Interviewer: The target is the N-terminal domain-containing protein of the GspE type II secretion family, from Myxococcia: MNEKKHAFLIDELKSRLALIPSIDIQRVTRTSTQNIIPPDNIVEMLQNVAFDFSVFKRMPKEFIRTHKTLPIRFDRDEDCVSVLLPHHMALGDPILVELHKIMQCTSLSFYFTHEKVLDAVLDVFLKPKKKQSA

The starting binder is a nanobody, numbered sequentially along its chain: QVQLQESGGGLVQAGGSLRLSCAASRSSGIIVATNWYRQPPGMQRELVATIYRSGRTEYADSVKGRFTISRDRARNTVYLQMNSLKPEDTGVYYCNARTRLPVGPERYDYWGQGTQVTVSS

Here is the predicted structure of the unmutated complex.
Amino acid sequence: MNEKKHAFLIDELKSRLALIPSIDIQRVTRTSTQNIIPPDNIVEMLQNVAFDFSVFKRMPKEFIRTHKTLPIRFDRDEDCVSVLLPHHMALGDPILVELHKIMQCTSLSFYFTHEKVLDAVLDVFLKPKKKQSA
Amino acid sequence: QVQLQESGGGLVQAGGSLRLSCAASRSSGIIVATNWYRQPPGMQRELVATIYRSGRTEYADSVKGRFTISRDRARNTVYLQMNSLKPEDTGVYYCNARTRLPVGPERYDYWGQGTQVTVSS
């Protein structure tokens, strides 16, 4: 993805996040296995990661849209995919095992954010092709 | 869990060579990186070399060109070949394994007990 298109998408994300009512995401109960990303940090994280989805071995877009399980980083050296999840998703959710099979990587690692924030990210960065209304 | 056993340390003259070994026992985790650290006398532990699951390697500047990290997957063993040794290479050398589960948020690091390397003038 070129830098101008990426910057435009980041600006669109900022606009969408500004429309979400203030939510104390840091009130979500944390365990050693959960990383909660506030709205401001998700924008910073996405600015610093080239959203070139071609770096993943598999990028199952329809699965991701359906289950809100967005791959956001690939560590080629450890063969590990970092996945952004809704903060309410259980760590044992069987859909994560299915995603692991599809991604064909050694390990999945998780970050969590508020579902409305994740919805905004998906709408901006993983849009389906434009379709006309019937 | 991963258990690590280092071997191959000892006393060697400057300019000499040693080969350290780090043997991993069977475990439930997947090793995604293996590191060698060293702790010189009276100093903090420092990273010396890394071999990743991908096979890519990294080295501290102080050992580049003299040390080589390698892996024997069949024996679950990682090696550190140390050539052109200098007195400043003296220290306790530790093996560290970074592990992950196939599906899980946690990363676990495991350490060996250390092996002494002494390089005399």

Where do they meet?

Designer: The binder's CDR2 and parts of CDR1 and CDR3 surround an acidic target loop carrying D77 and E78. CDR3 also follows the target strand from S107 to F110, reaching a largely hydrophobic patch around L91, L96 and H100. All structures and binding effects here are computed predictions, with no experimental measurements behind them.

Interviewer: The first step mutates the binder with V32->Q, G104->M and P105->Q. What happens?

Designer: V32 rests against target E78, G104 skims the strand, and P105 lies on target L91 and F110. The set is predicted to destabilize the complex severely. No reliable pose emerges, perhaps because methionine crowds the strand or glutamine suits the hydrophobic patch poorly.

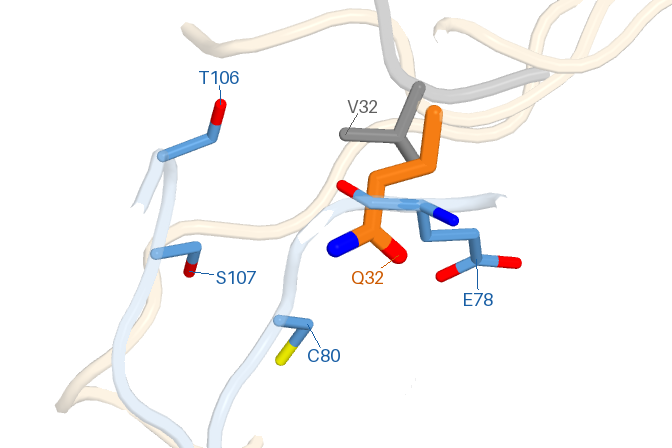
V32->Q overlaid on the earlier pose near target E78 and T106, with the old side chain gray, the new orange and the target blue. These views use one predicted model apiece and draw its polar contacts as dashes; a bond that most other predictions lack is treated as absent in the text.

Interviewer: What about Y52->W, P102->R and V103->L?

Designer: Y52 touches target D77, P102 shares a backbone hydrogen bond with target L108, and V103 meets target L96, H100 and F110. These mutations are predicted to stabilize the complex, and all enter the baseline, the best design so far. On the target, W52 adds E78, R102 adds H100, and L103 adds V97 and L108. Binder R53 also reaches E78. Larger side chains probably fill the interface better, though their contributions can't be separated.

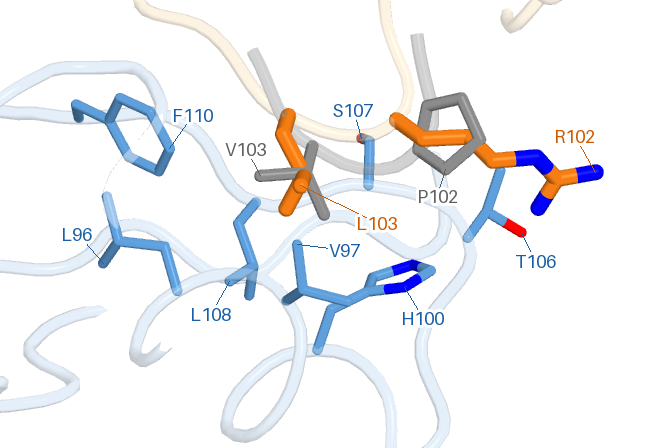
V103->L and P102->R beside target V97, H100 and L108.

Interviewer: And R56->G, L103->F and R107->Q?

Designer: R56 forms a salt bridge with target D77, L103 sits in the hydrophobic patch, and R107 grazes target E78. Strong destabilization is predicted, with no dependable pose. Losing the bridge or overfilling the patch could explain it.

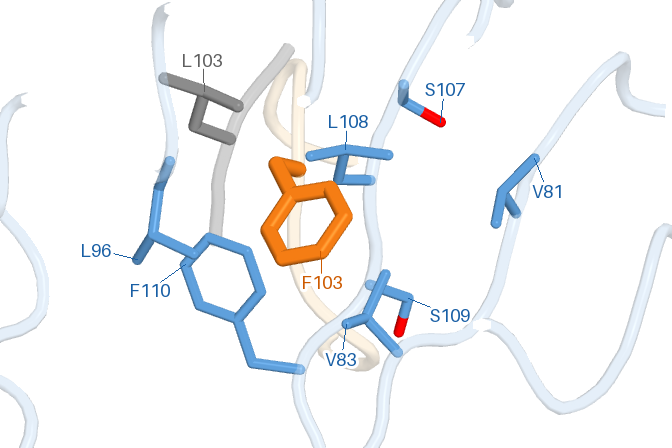
L103->F overlaid on the earlier pose near target L96, L108 and F110.

Interviewer: How do V32->I and R56->W fare?

Designer: V32 contacts target E78, while R56 pairs with target D77. The two are predicted to destabilize the complex greatly. The binder's placement becomes uncertain, plausibly because tryptophan cannot replace arginine's charge.

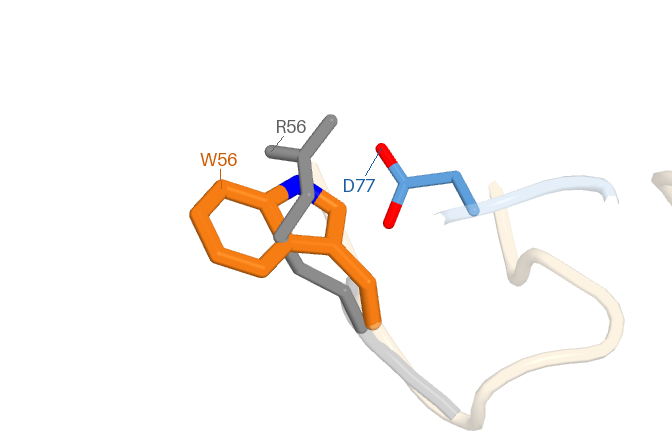
R56->W overlaid on the earlier pose beside target D77.

Interviewer: What comes of R53->K, R56->K and G104->F?

Designer: R53 hydrogen-bonds to target T106 and the D77 backbone, R56 bridges to D77, and G104 now bonds to target L108, backbone to backbone. The prediction is a much less stable complex, without a trustworthy pose. Both lysines preserve charge, so their shorter reach or the ring beside the strand may be responsible.

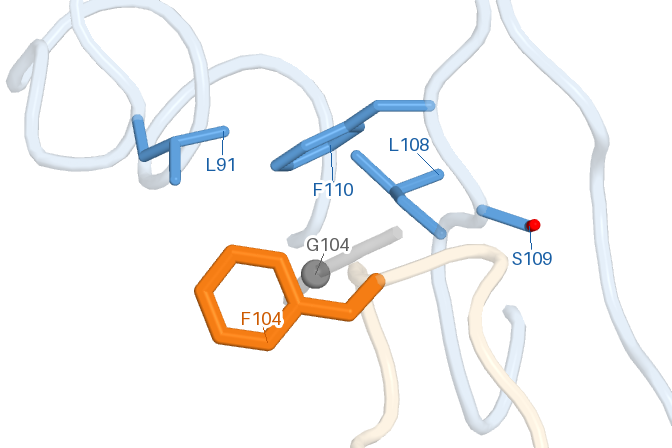
G104->F overlaid on the earlier pose near target L108 and F110.

Interviewer: Take R100->Q, L103->Y and R107->Q.

Designer: R100 has a salt bridge to target E78 and leans on C80 and S107. L103 occupies the patch, and R107 brushes E78. This step is predicted to destabilize the complex sharply. No clear pose results, and removing positive charge near the acidic loop or burying a hydroxyl might be why.

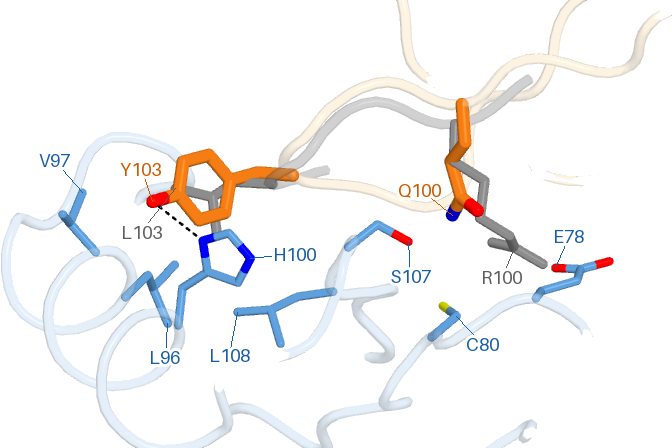
L103->Y and R100->Q with target E78, C80, V97 and H100.

Interviewer: What about R102->K, P105->I and R107->E?

Designer: R102 contacts target H100 and the L108 backbone, P105 covers target L91 and F110, and R107 hardly reaches E78. Together they are predicted to stabilize the complex and join the baseline. K102 keeps the same partners, I105 trades target F110 for F112, and L103 loses target L96. E107 sits near the like-charged target E78, so the contacts don't fully explain the gain. Replacing proline may let the loop settle along the strand.

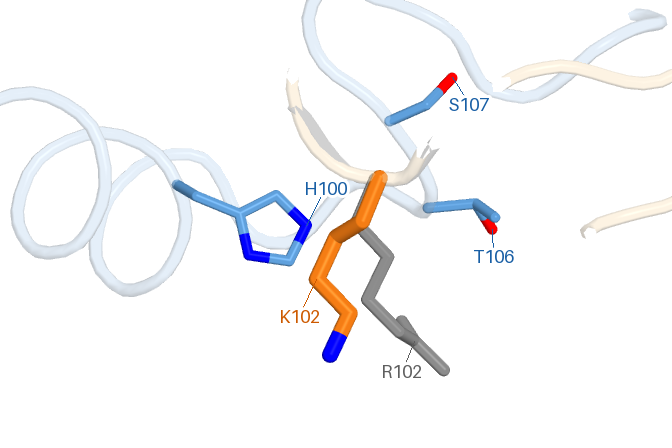
R102->K near target H100, T106 and S107.

Interviewer: And V32->Y with G104->F?

Designer: V32 lies against target E78, and G104 now makes backbone hydrogen bonds to both target L108 and F110. A large destabilization is predicted, leaving no credible pose. Such close backbone pairing may need glycine, although tyrosine could also crowd the acidic loop.

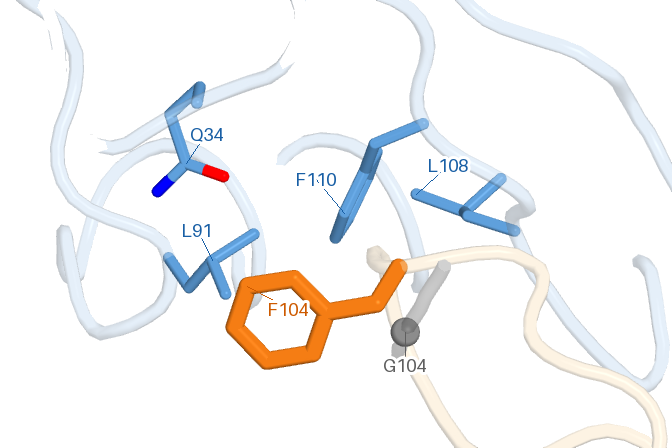
G104->F overlaid on the earlier pose among target Q34, L91, L108 and F110.

Interviewer: How about V32->I, W52->Y and L103->Y?

Designer: V32 and W52 touch the acidic loop, while L103 meets target V97, H100, L108 and F110. The combination is predicted to destabilize the complex heavily. I32 retains target E78, Y52 loses it, and Y103 keeps its partners while adding a hydrogen bond to target H100. These modest changes hardly explain so large a loss, but an extra hydrogen bond evidently guarantees nothing.

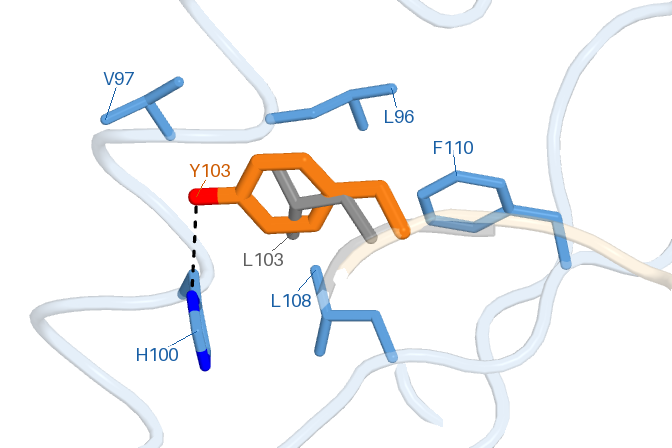
L103->Y among target V97, H100, L108 and F110.

Interviewer: What do L103->T and I105->P do?

Designer: L103 fills the patch, and I105 rests on target L91 and F112. The complex is predicted to be far less stable, with its pose unresolved. Proline was tolerated at 105 earlier, which casts suspicion on the small, polar threonine.

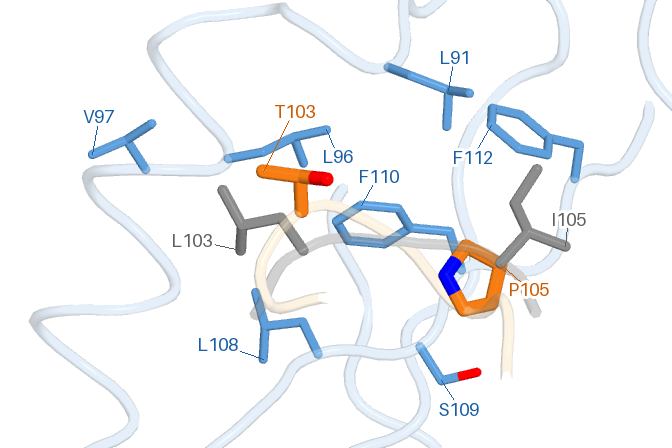
I105->P and L103->T overlaid on the earlier pose near target L91, V97 and F112.

Interviewer: Consider R53->F, K102->P and L103->I.

Designer: R53 engages target D77, E78 and T106, K102 touches target H100 and L108, and L103 sits in the patch. These are predicted to destabilize the complex. F53 gains target D79 but loses T106, P102 loses target H100, and I103 swaps target L108 for L96. Although R100 regains target S107, G104 loses its bond to F110 and I105 leaves F112. Several small losses probably add up.

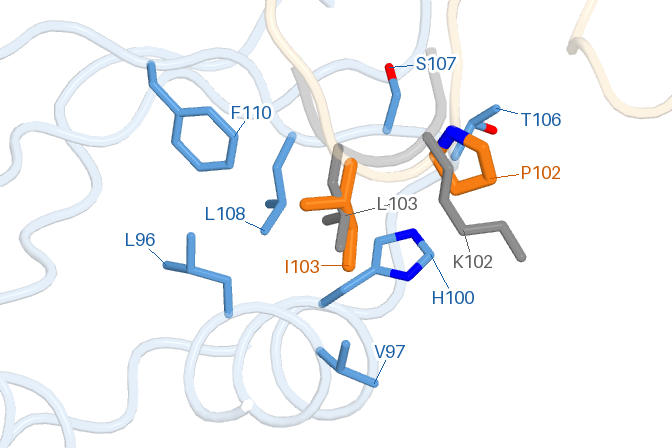
L103->I and K102->P beside target L96, H100 and L108.

Interviewer: And R56->H with R100->Y?

Designer: Those arginines form salt bridges with target D77 and E78, respectively. Replacing them is predicted to destabilize the complex severely. There is no convincing pose, likely because mostly neutral rings complement the acidic loop poorly.

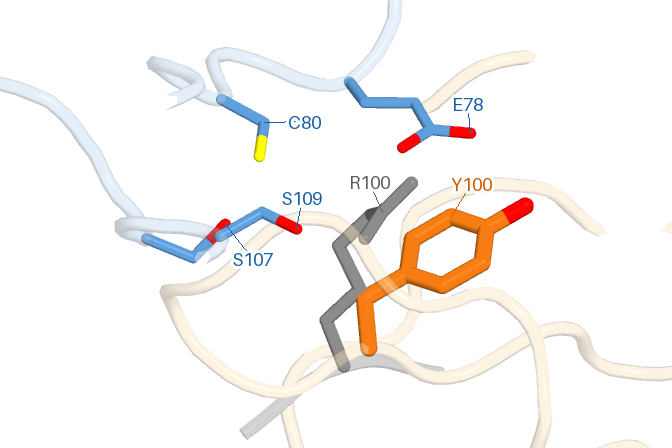
R100->Y overlaid on the earlier pose near target E78 and C80.

Interviewer: What follows from R56->Q, R100->W and L103->Y?

Designer: The same two salt bridges are involved, plus leucine's contacts in the patch. Major destabilization is predicted here too, and the pose is uncertain. Lost charge and added bulk are both plausible causes.

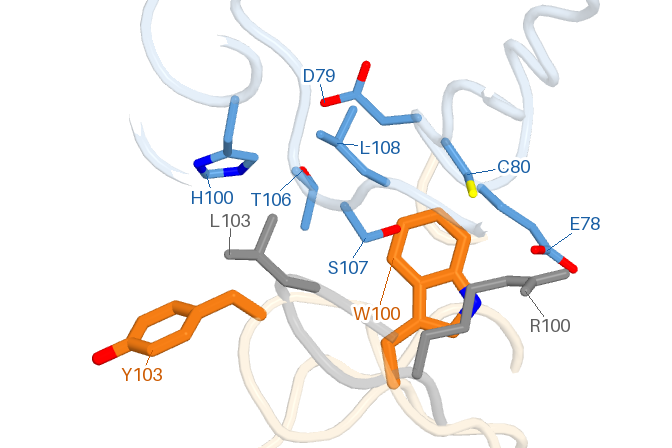
L103->Y and R100->W overlaid on the earlier pose near target E78, H100 and L108.

Interviewer: How do G29->L and V32->K fare?

Designer: G29 has no lasting target contact, and V32 touches target E78. The pair is predicted to stabilize the complex, and the baseline takes both. L29 still lacks a steady partner, but K32 forms a salt bridge with E78. Binder R100 gives up its own bridge and engages target S109 and the L108 backbone. Lysine may free that arginine to grip the strand, though a contribution from L29 can't be excluded.

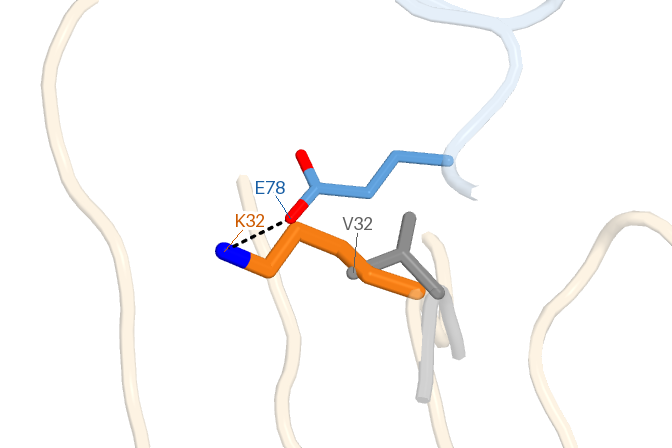
V32->K beside target E78.

Interviewer: What about S54->R, R100->H and L101->W?

Designer: S54 hydrogen-bonds to target D77, R100 holds target C80, L108 and S109, and L101 only skims the strand. The set is predicted to destabilize the complex greatly, with no settled pose. Bulk at 54 or 101 may interfere, or histidine may be too short to replace arginine.

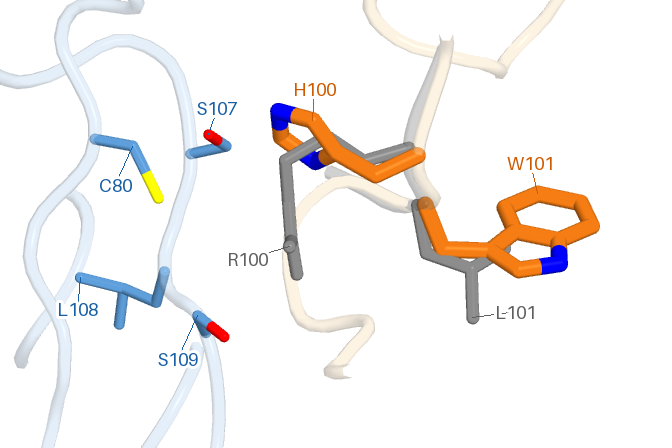
R100->H and L101->W overlaid on the earlier pose near target C80, L108 and S109.

Interviewer: And W52->Y, L101->Q and G104->A?

Designer: W52 covers target D77 and E78, L101 grazes target S107 and L108, and G104 pairs with the strand's backbone. Strong destabilization is predicted, without a reliable pose. Even a methyl group at 104 might disturb the pairing, but the smaller ring at 52 or the glutamine could also matter.

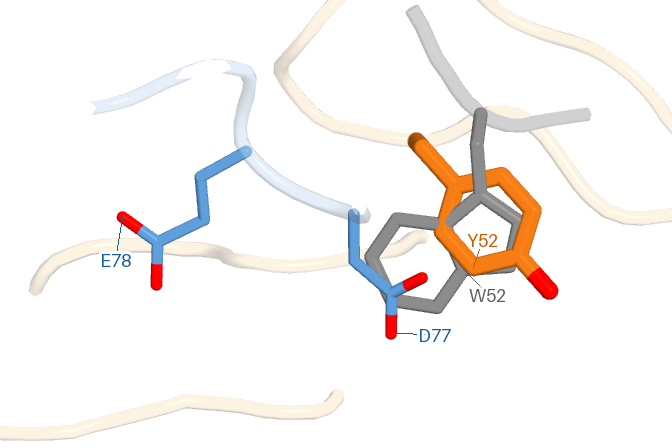
W52->Y beside target D77 and E78.

Interviewer: Which design is best overall?

Designer: The baseline carrying G29->L, V32->K, Y52->W, P102->K, V103->L, P105->I and R107->E. Its complex is predicted to be far more stable than the starting one, with a confidently modelled interface: QVQLQESGGGLVQAGGSLRLSCAASRSSLIIKATNWYRQPPGMQRELVATIWRSGRTEYADSVKGRFTISRDRARNTVYLQMNSLKPEDTGVYYCNARTRLKLGIEEYDYWGQGTQVTVSS

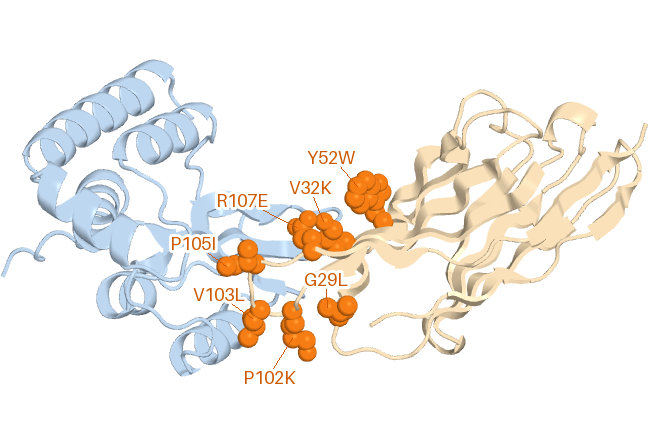
The final complex, with the target pale blue, the binder pale orange and the changed side chains as orange spheres.

Interviewer: So what does this target want from a binder?

Designer: The predictions favor positive charge at the acidic loop, with binder R56 facing target D77 and K32 facing E78. Around them, they favor a broad aromatic at 52 and hydrogen bonds from R53 and S54. Along the target strand, the preferred binder has a long arginine at 100, backbone pairing through 102 and glycine at 104. The hydrophobic patch is best served by aliphatic side chains, leucine at 103 and isoleucine at 105.

They disfavor replacing binder R56 or R100, adding a side chain at 104, and putting aromatic or polar residues at 103. Because every step combines mutations, each of these single-position preferences remains an inference.